Designing an antibody Fv against a tetratricopeptide repeat protein

The target is a tetratricopeptide repeat protein from Halorhodospira sp. 9622, or possibly one domain of it: ADRHPRSAKVAHALGSIAEKRERWPEAAEHLQQALDRGSSSAQVHTQLAQVQRRLENLEAVEQHLAQALAERGDFAPARILQARIRRDAGRVDEAVELLDGVIERDPENVSA

The starting binder is an antibody Fv: VH: EVQLVESGGGLVQPGKSLKLSCEASGFTFSKSWMHWVRQAPGRGLESVAYISTEGDTTKYADAVKGRFTVSRDNAKNLLFLQMNILKSEDTAMYYCARGKPPGDYWGQGTMVTVSS VL: DIQMTQSPSSLPASLGDRVTINCQASQDVYIFLNWYQQKPGKAPKLLIYYAKKLADGVPSRFSGSGSGRDSSFTISSLESEDIGSYYCQQSLKSFRTFGPGTKLEIK

Co-folded model of the target and the binder:
Amino acid sequence: ADRHPRSAKVAHALGSIAEKRERWPEAAEHLQQALDRGSSSAQVHTQLAQVQRRLENLEAVEQHLAQALAERGDFAPARILQARIRRDAGRVDEAVELLDGVIERDPENVSA
Amino acid sequence: EVQLVESGGGLVQPGKSLKLSCEASGFTFSKSWMHWVRQAPGRGLESVAYISTEGDTTKYADAVKGRFTVSRDNAKNLLFLQMNILKSEDTAMYYCARGKPPGDYWGQGTMVTVSS
Amino acid sequence: DIQMTQSPSSLPASLGDRVTINCQASQDVYIFLNWYQQKPGKAPKLLIYYAKKLADGVPSRFSGSGSGRDSSFTISSLESEDIGSYYCQQSLKSFRTFGPGTKLEIK
Repeated sequence: ADRHPRSAKVAHALGSIAEKRERWPEAAEHLQQALDRGSSSAQVHTQLAQVQRRLENLEAVEQHLAQALAERGDFAPARILQARIRRDAGRVDEAVELLDGVIERDPENVSA
Repeated sequence: EVQLVESGGGLVQPGKSLKLSCEASGFTFSKSWMHWVRQAPGRGLESVAYISTEGDTTKYADAVKGRFTVSRDNAKNLLFLQMNILKSEDTAMYYCARGKPPGDYWGQGTMVTVSS
Repeated sequence: DIQMTQSPSSLPASLGDRVTINCQASQDVYIFLNWYQQKPGKAPKLLIYYAKKLADGVPSRFSGSGSGRDSSFTISSLESEDIGSYYCQQSLKSFRTFGPGTKLEIK
């Protein structure tokens, strides 16, 4: 594997900028480069899941969310995205259950 | 170890039906999207269908839409392809596959021959 | 909807040769392009994903380059075990599409 910590940080920053500018395919490319260069974290995986959701690739979304939660099981942004996906699919009760779990662990999470 | 074993192939006449199965082991089947991919003799690879983890999202190749149905039984780790109104152009090796690159795995395939 | 093409369709080569296979997509697939090797009678095996990344256990003589609409796959020094067919495949969409394949033969 190609382990370059500074290069991974640059790729992550470029991916985040592209994401903020809603350049979804560019964001996916840079964020994937960050993973390839050793920046494997719950946040990078969750950002990729959000980008892939905009690219309408739900299979990739679920895979990245699973990796994010494998890295950090209590990562609220990943669980919130899971809930959003359930809500968008019409599975509102499942979405509420996911969000209740987030609120239970962090009652002050306003995004939930 | 991950294993995907297809079955149910064989020789069948045009207009008839056949049901393929894929038995999965070595991973959490219920958390993986599953795919059917076929390859006609001497030809390239063609996606046939996919199905999401809970079965609520499916998609089919245009050539099989309305005739084929993908389904799954998560309790038994089984993926199915119901093939109705078979045509000679459906003759192919049928593979089941888990997920997408880089984590995808493929079975060894089951041969379906549609001939008079 | 995303159509993939490959060139050449057949590629005779000698052991030790540098071999390159090209792939074109009908629309931009960014990094979401993969390469598979298929040996006769066997299921396809993933070699390259995300245009350039080697799959686990794949020798370093295999590489991928390019992105977007034009990508290529290279074997730096052909070995006898590399005989088979090679397919590019887009994974931008969940419904995958494959190139028509390139048959690699040792002459």

The site is mostly helical and rich in acids. It spans target P25 to D36 and Q52 to H64, including loop residues E56 and N57, plus R91 in another loop. Initially, VH meets the region around target E59 and reaches R91, while VL covers P25 to D36, L55 and N57. Binder residues are labelled VH or VL and numbered sequentially along each chain, not by an antibody scheme. All structures and binding effects here are computed predictions, not laboratory measurements.

Round 1 applies the swaps VH W33V and VL F32Y to the starting design, the initial running best, and predicted affinity decreases. VH W33 lies against target L58, E59 and E62 and hydrogen-bonds to E62, while VL F32 touches target A28 and L55. The variant has no reliable pose, but losing tryptophan's broad ring or adding a hydroxyl beside nonpolar residues could be costly.

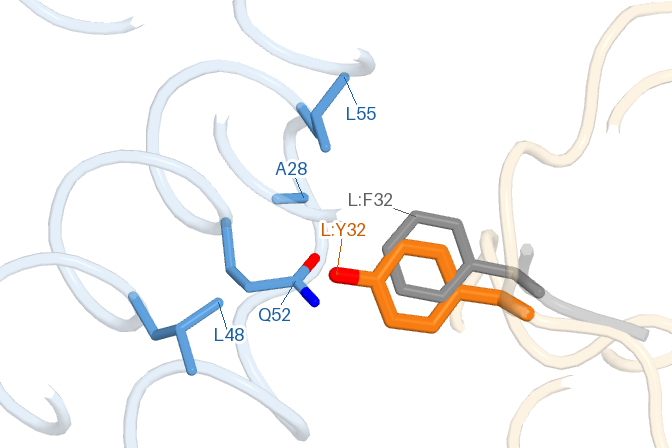
VL F32Y is overlaid on the earlier pose near target A28, Q52 and L55, with the old side chain gray, the new orange and target residues blue. The close-ups each come from a single predicted structure, whose polar contacts are dashed; some don't hold up in repeat predictions, and the text doesn't count them.

Round 2 combines VL Y30L, F32M and Y50F, and is predicted to be very harmful. The original rings rest on target P25, on A28 and L55, and on Q32, respectively. Removing two rings and a hydroxyl may spoil the fit along this surface, though the new contacts are uncertain.

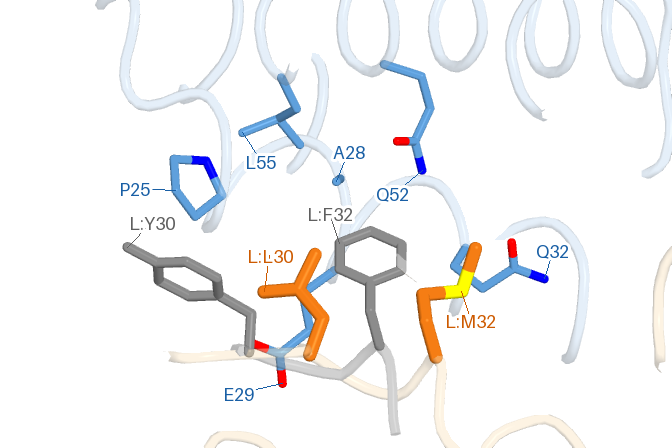
VL Y30L and F32M appear with target P25, A28 and L55.

In round 3, VH H35G accompanies VL L92Y, and predicted affinity decreases sharply. Glycine cannot supply histidine's hydrogen bond to target E59, and tyrosine might crowd target N57, which the leucine only grazes. Without a dependable structure, both remain guesses.

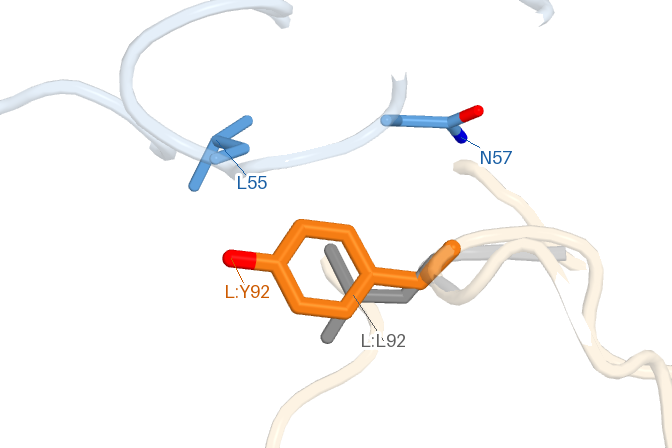
VL L92Y is overlaid on the earlier pose beside target L55 and N57.

Round 4 brings VH G99L, VL V29I and VL Y30E, with a large decrease in predicted affinity. Beforehand, VH G99 skims target E59, VL V29 has no lasting contact, and VL Y30 leans on target P25. The variant cannot be placed reliably, and these contacts identify no culprit.

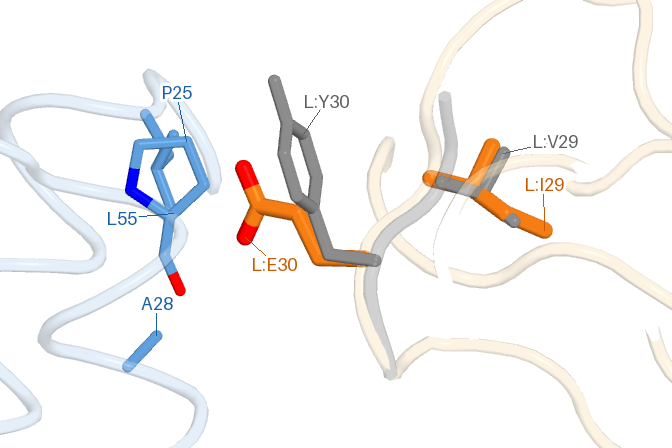
VL Y30E and V29I are overlaid on the earlier pose near target P25, A28 and L55.

VH D56Y and VL Y50K, paired in round 5, are predicted to be strongly harmful. The first removes the charge that forms a salt bridge with target R91, and the second replaces a ring against target Q32 with a flexible cation. Either loss could matter, but the new arrangement is unresolved.

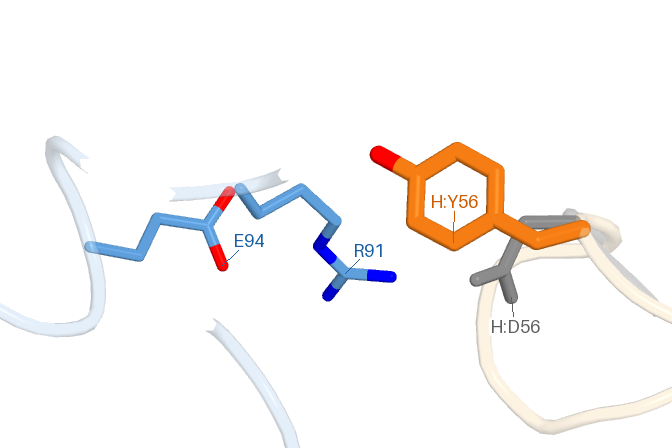
VH D56Y is overlaid on the earlier pose beside target R91 and E94.

Round 6 introduces VH K100Y, VL Y30E and VL S94T, and predicted affinity increases, making this the running best. In CDR-H3, VH Y100 retains lysine's hydrogen bond to target N57 and its packing against E59 and A60. It also presses on N57, and its backbone bond moves from target E59 to Q63. VL E30 still touches target P25, while VL T94 exchanges a bond to target N57 for packing against E59.

The pose shifts, bringing VH K31 against target A66, VH H35 against E59 and VL I31 against P25. VL K53 loses its salt bridge to target D36, and VL S91 its backbone bond to N57. Broader packing plausibly outweighs these losses, though no single swap can take the credit.

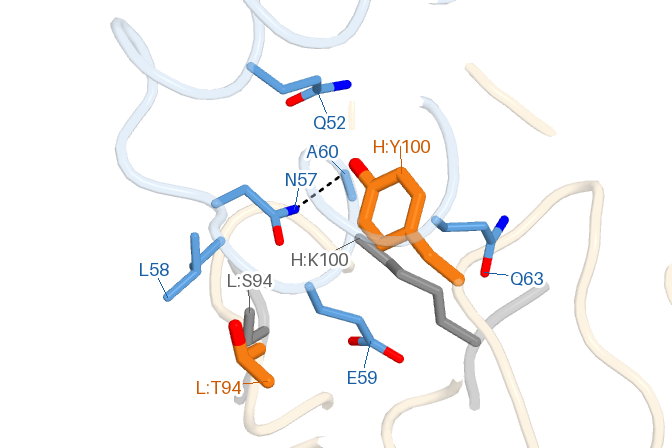
VH K100Y and VL S94T appear with target N57, E59, A60 and Q63.

Round 7 adds VH M34I, VH G103N and VL K93R, and predicted affinity decreases greatly. Of the replaced residues, only VH G103 reaches the target, brushing Q63. No trustworthy pose emerges, and such sparse contacts do not explain the drop.

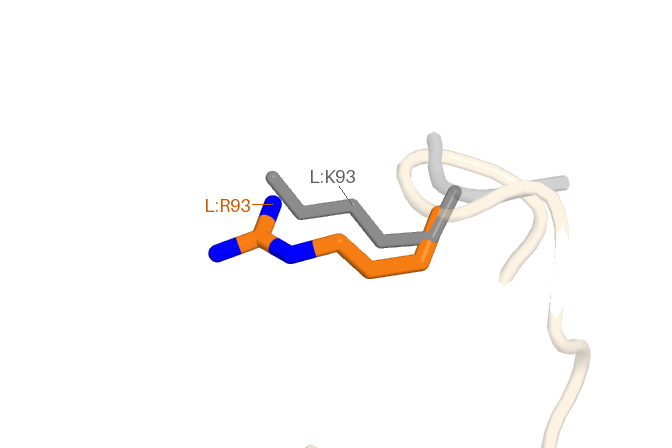
VL K93R is overlaid on the earlier pose, with no target residue close enough to draw.

The round 8 swaps, VH W33Q, VH T53Q and VL E30I, are predicted to be very harmful. VH W33 and T53 both hydrogen-bond to target E62, and VL E30 meets target P25. The new geometry is uncertain. Glutamine can donate hydrogen bonds, but probably cannot reproduce tryptophan's flat cover over target L58, E59 and E62.

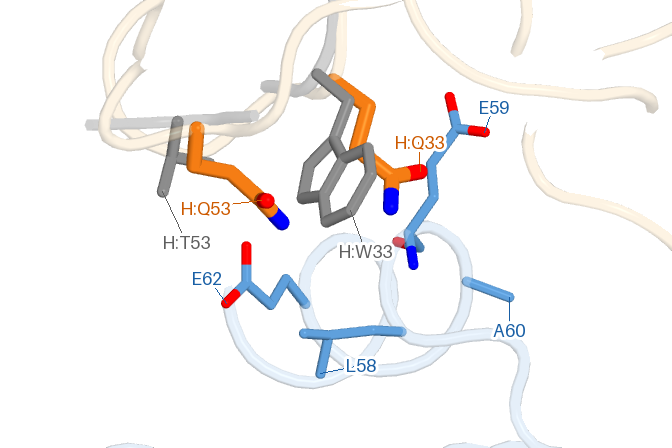
VH W33Q and T53Q are overlaid on the earlier pose near target L58, E59 and E62.

With VH R98M, G99Y and P102L in round 9, predicted affinity decreases steeply. VH R98 has no regular target partner, G99 lightly touches target E59 and Q63, and P102 sits against target Q32. Replacing a charge, a flexible glycine and a rigid proline together may reshape CDR-H3, although no reliable structure confirms this.

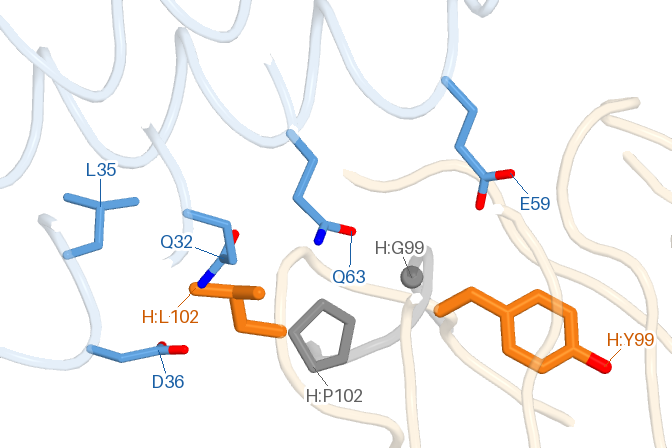
VH P102L and G99Y are overlaid on the earlier pose near target Q32, E59 and Q63.

Round 10 tries VH M34I, VH G99L and VL D28T. The set is predicted to be helpful and joins the running best. VL T28 gains packing against target P25, where aspartate had no steady contact. VH I34 stays off the target, and VH L99 merely grazes target E59.

The pose moves again. VH Y100 trades its bond to target N57 for one to H64 and settles against Q63. VH K31 leaves target A66 for a backbone bond to Q63, and VH H35 loses its packing on E59. Shedding a negative charge may suit this acidic site. Both VH swaps appeared earlier in harmful sets, so a set's outcome need not apply to each member.

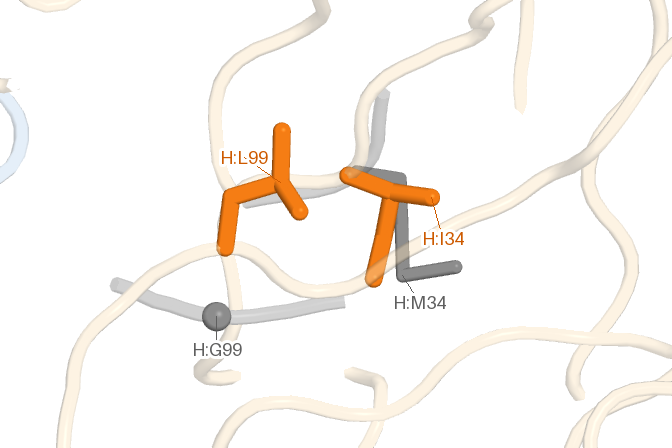
VH G99L and M34I are shown with the old binder overlaid on the new pose and no target residue close enough to draw.

Round 11 makes the swaps VL F32N and R96N, and predicted affinity decreases markedly. By now VL F32 lies against target A28, E29 and Q32, and VL R96 forms a salt bridge with target E59. The variant's placement is unclear, but asparagine may be too short for either role.

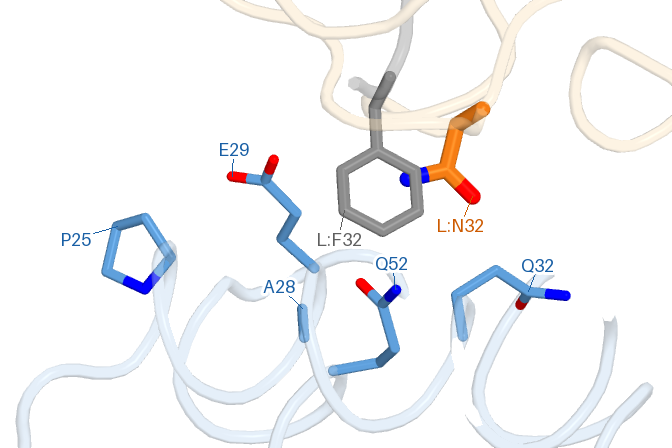
VL F32N appears with target A28, E29 and Q32.

In round 12, VH Y100V, VL T28A and VL F32N are together predicted to be highly harmful. VH Y100 covers target E59, A60 and Q63 and bonds to H64, while VL T28 and F32 line the target helix from P25 to Q32. All three side chains shrink, suggesting lost packing, though no dependable pose shows it.

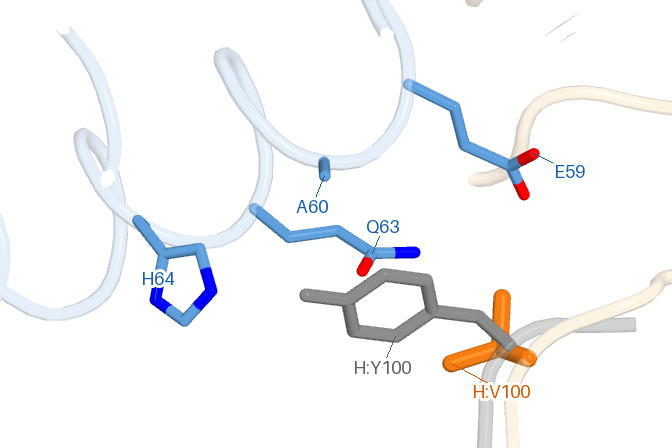
VH Y100V appears with target E59, A60, Q63 and H64.

Round 13 pairs VH D104A with VL K93R. Predicted affinity increases, and both carry forward. VH position 104 has no stable target contact before or after, and VL R93 preserves lysine's hydrogen bond to the target L55 backbone. Next door, VL T94 gains a backbone bond to target N57. That bond or the reduced negative charge might explain the gain.

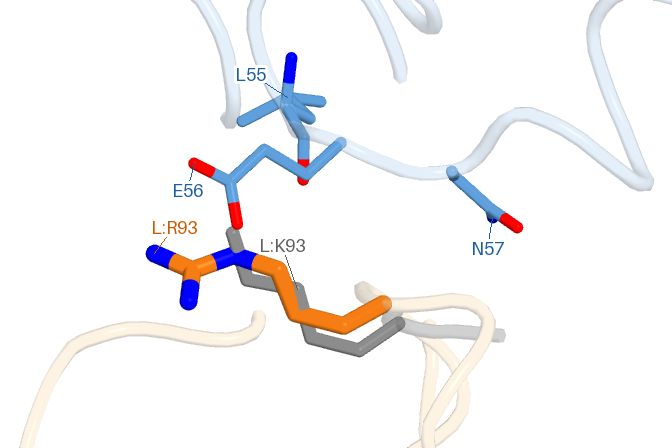
VL K93R appears with target L55, E56 and N57.

VH G103N, VL L33V and VL R96Y follow in round 14 and are predicted to be helpful, giving a new running best. The first two positions have no persistent target contact in either form. VL Y96 replaces the salt bridge to target E59 with a hydrogen bond. Nearby, VL R93 gains packing against target E56, while VL T94 bonds backbone to backbone with E56 and rests on N57. VL S67 loses a bond to target E29, but a closer fit between CDR-L3 and the target loop may more than compensate. All the round 7 swaps are now aboard, which suggests that context matters.

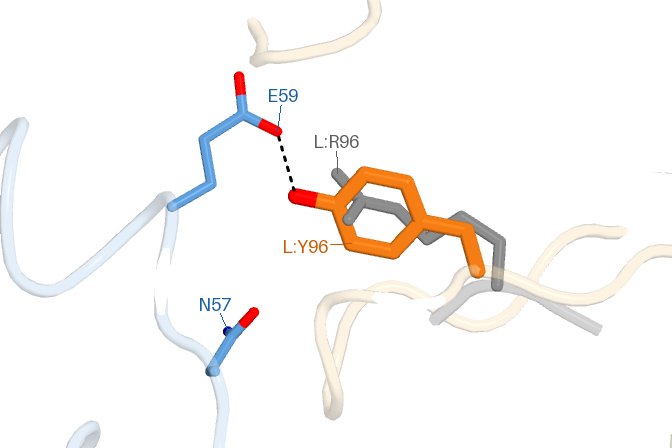
VL R96Y appears with target N57 and E59.

Round 15 tests VH Y100P, VL I31F and VL Y96R. Predicted affinity decreases, so the running best stands. VH P100 gives up tyrosine's packing against target E59, A60 and Q63. VL F31 keeps isoleucine's contacts with target E29 and Q32, adding Q33 and a backbone bond to E29. VL R96 restores the salt bridge to target E59, and VL Y50 gains a bond to Q32, but VH D56 and VL R93 lose packing against target R91 and E56, respectively. The lost packing seems to outweigh the additions.

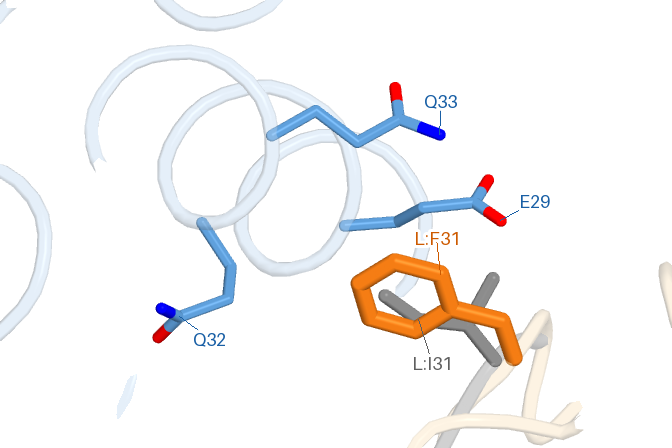
VL I31F appears with target E29, Q32 and Q33.

The best design overall comes from round 14, with a large increase in predicted affinity over the start. It carries VH M34I, G99L, K100Y, G103N and D104A, and VL D28T, Y30E, L33V, K93R, S94T and R96Y.

Its sequence is: VH: EVQLVESGGGLVQPGKSLKLSCEASGFTFSKSWIHWVRQAPGRGLESVAYISTEGDTTKYADAVKGRFTVSRDNAKNLLFLQMNILKSEDTAMYYCARLYPPNAYWGQGTMVTVSS VL: DIQMTQSPSSLPASLGDRVTINCQASQTVEIFVNWYQQKPGKAPKLLIYYAKKLADGVPSRFSGSGSGRDSSFTISSLESEDIGSYYCQQSLRTFYTFGPGTKLEIK

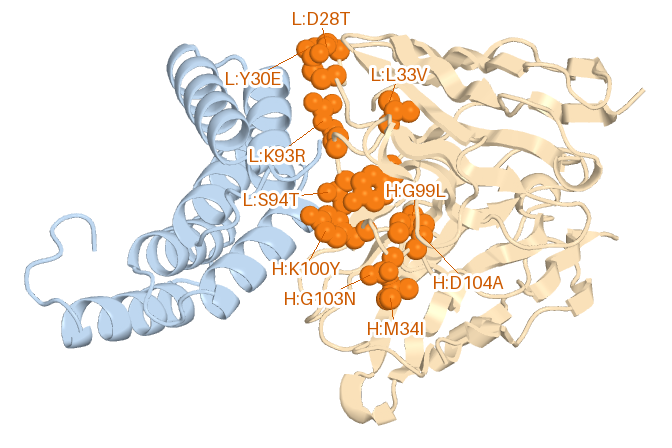
The whole final complex shows the target in pale blue, the binder in pale orange and side chains changed from the start as orange spheres.

Against this target, the predictions favor aromatic side chains over the helices: VH W33 and Y100 along target L58 to Q63, and VL F32 and Y50 along target A28 to Q32. They favor hydrogen-bond donors facing the acids, with VH H35 and VL Y96 at target E59 and VH W33 and T53 at E62. VL S91 to T94 hold target L55 to E59 largely through bonds involving backbone, so loop shape probably matters there. Salt bridges join VH D56 to target R91 and, once again in the final model, VL K53 to target D36. At target P25, VL T28 and E30 supply packing, although E30 sits near the like charges of target E26 and E29.

The predictions disfavor sets that shrink those aromatic residues, otherwise alter VL F32, or remove VH H35 or D56. Because every round changes several residues, these preferences describe combinations more securely than any single swap.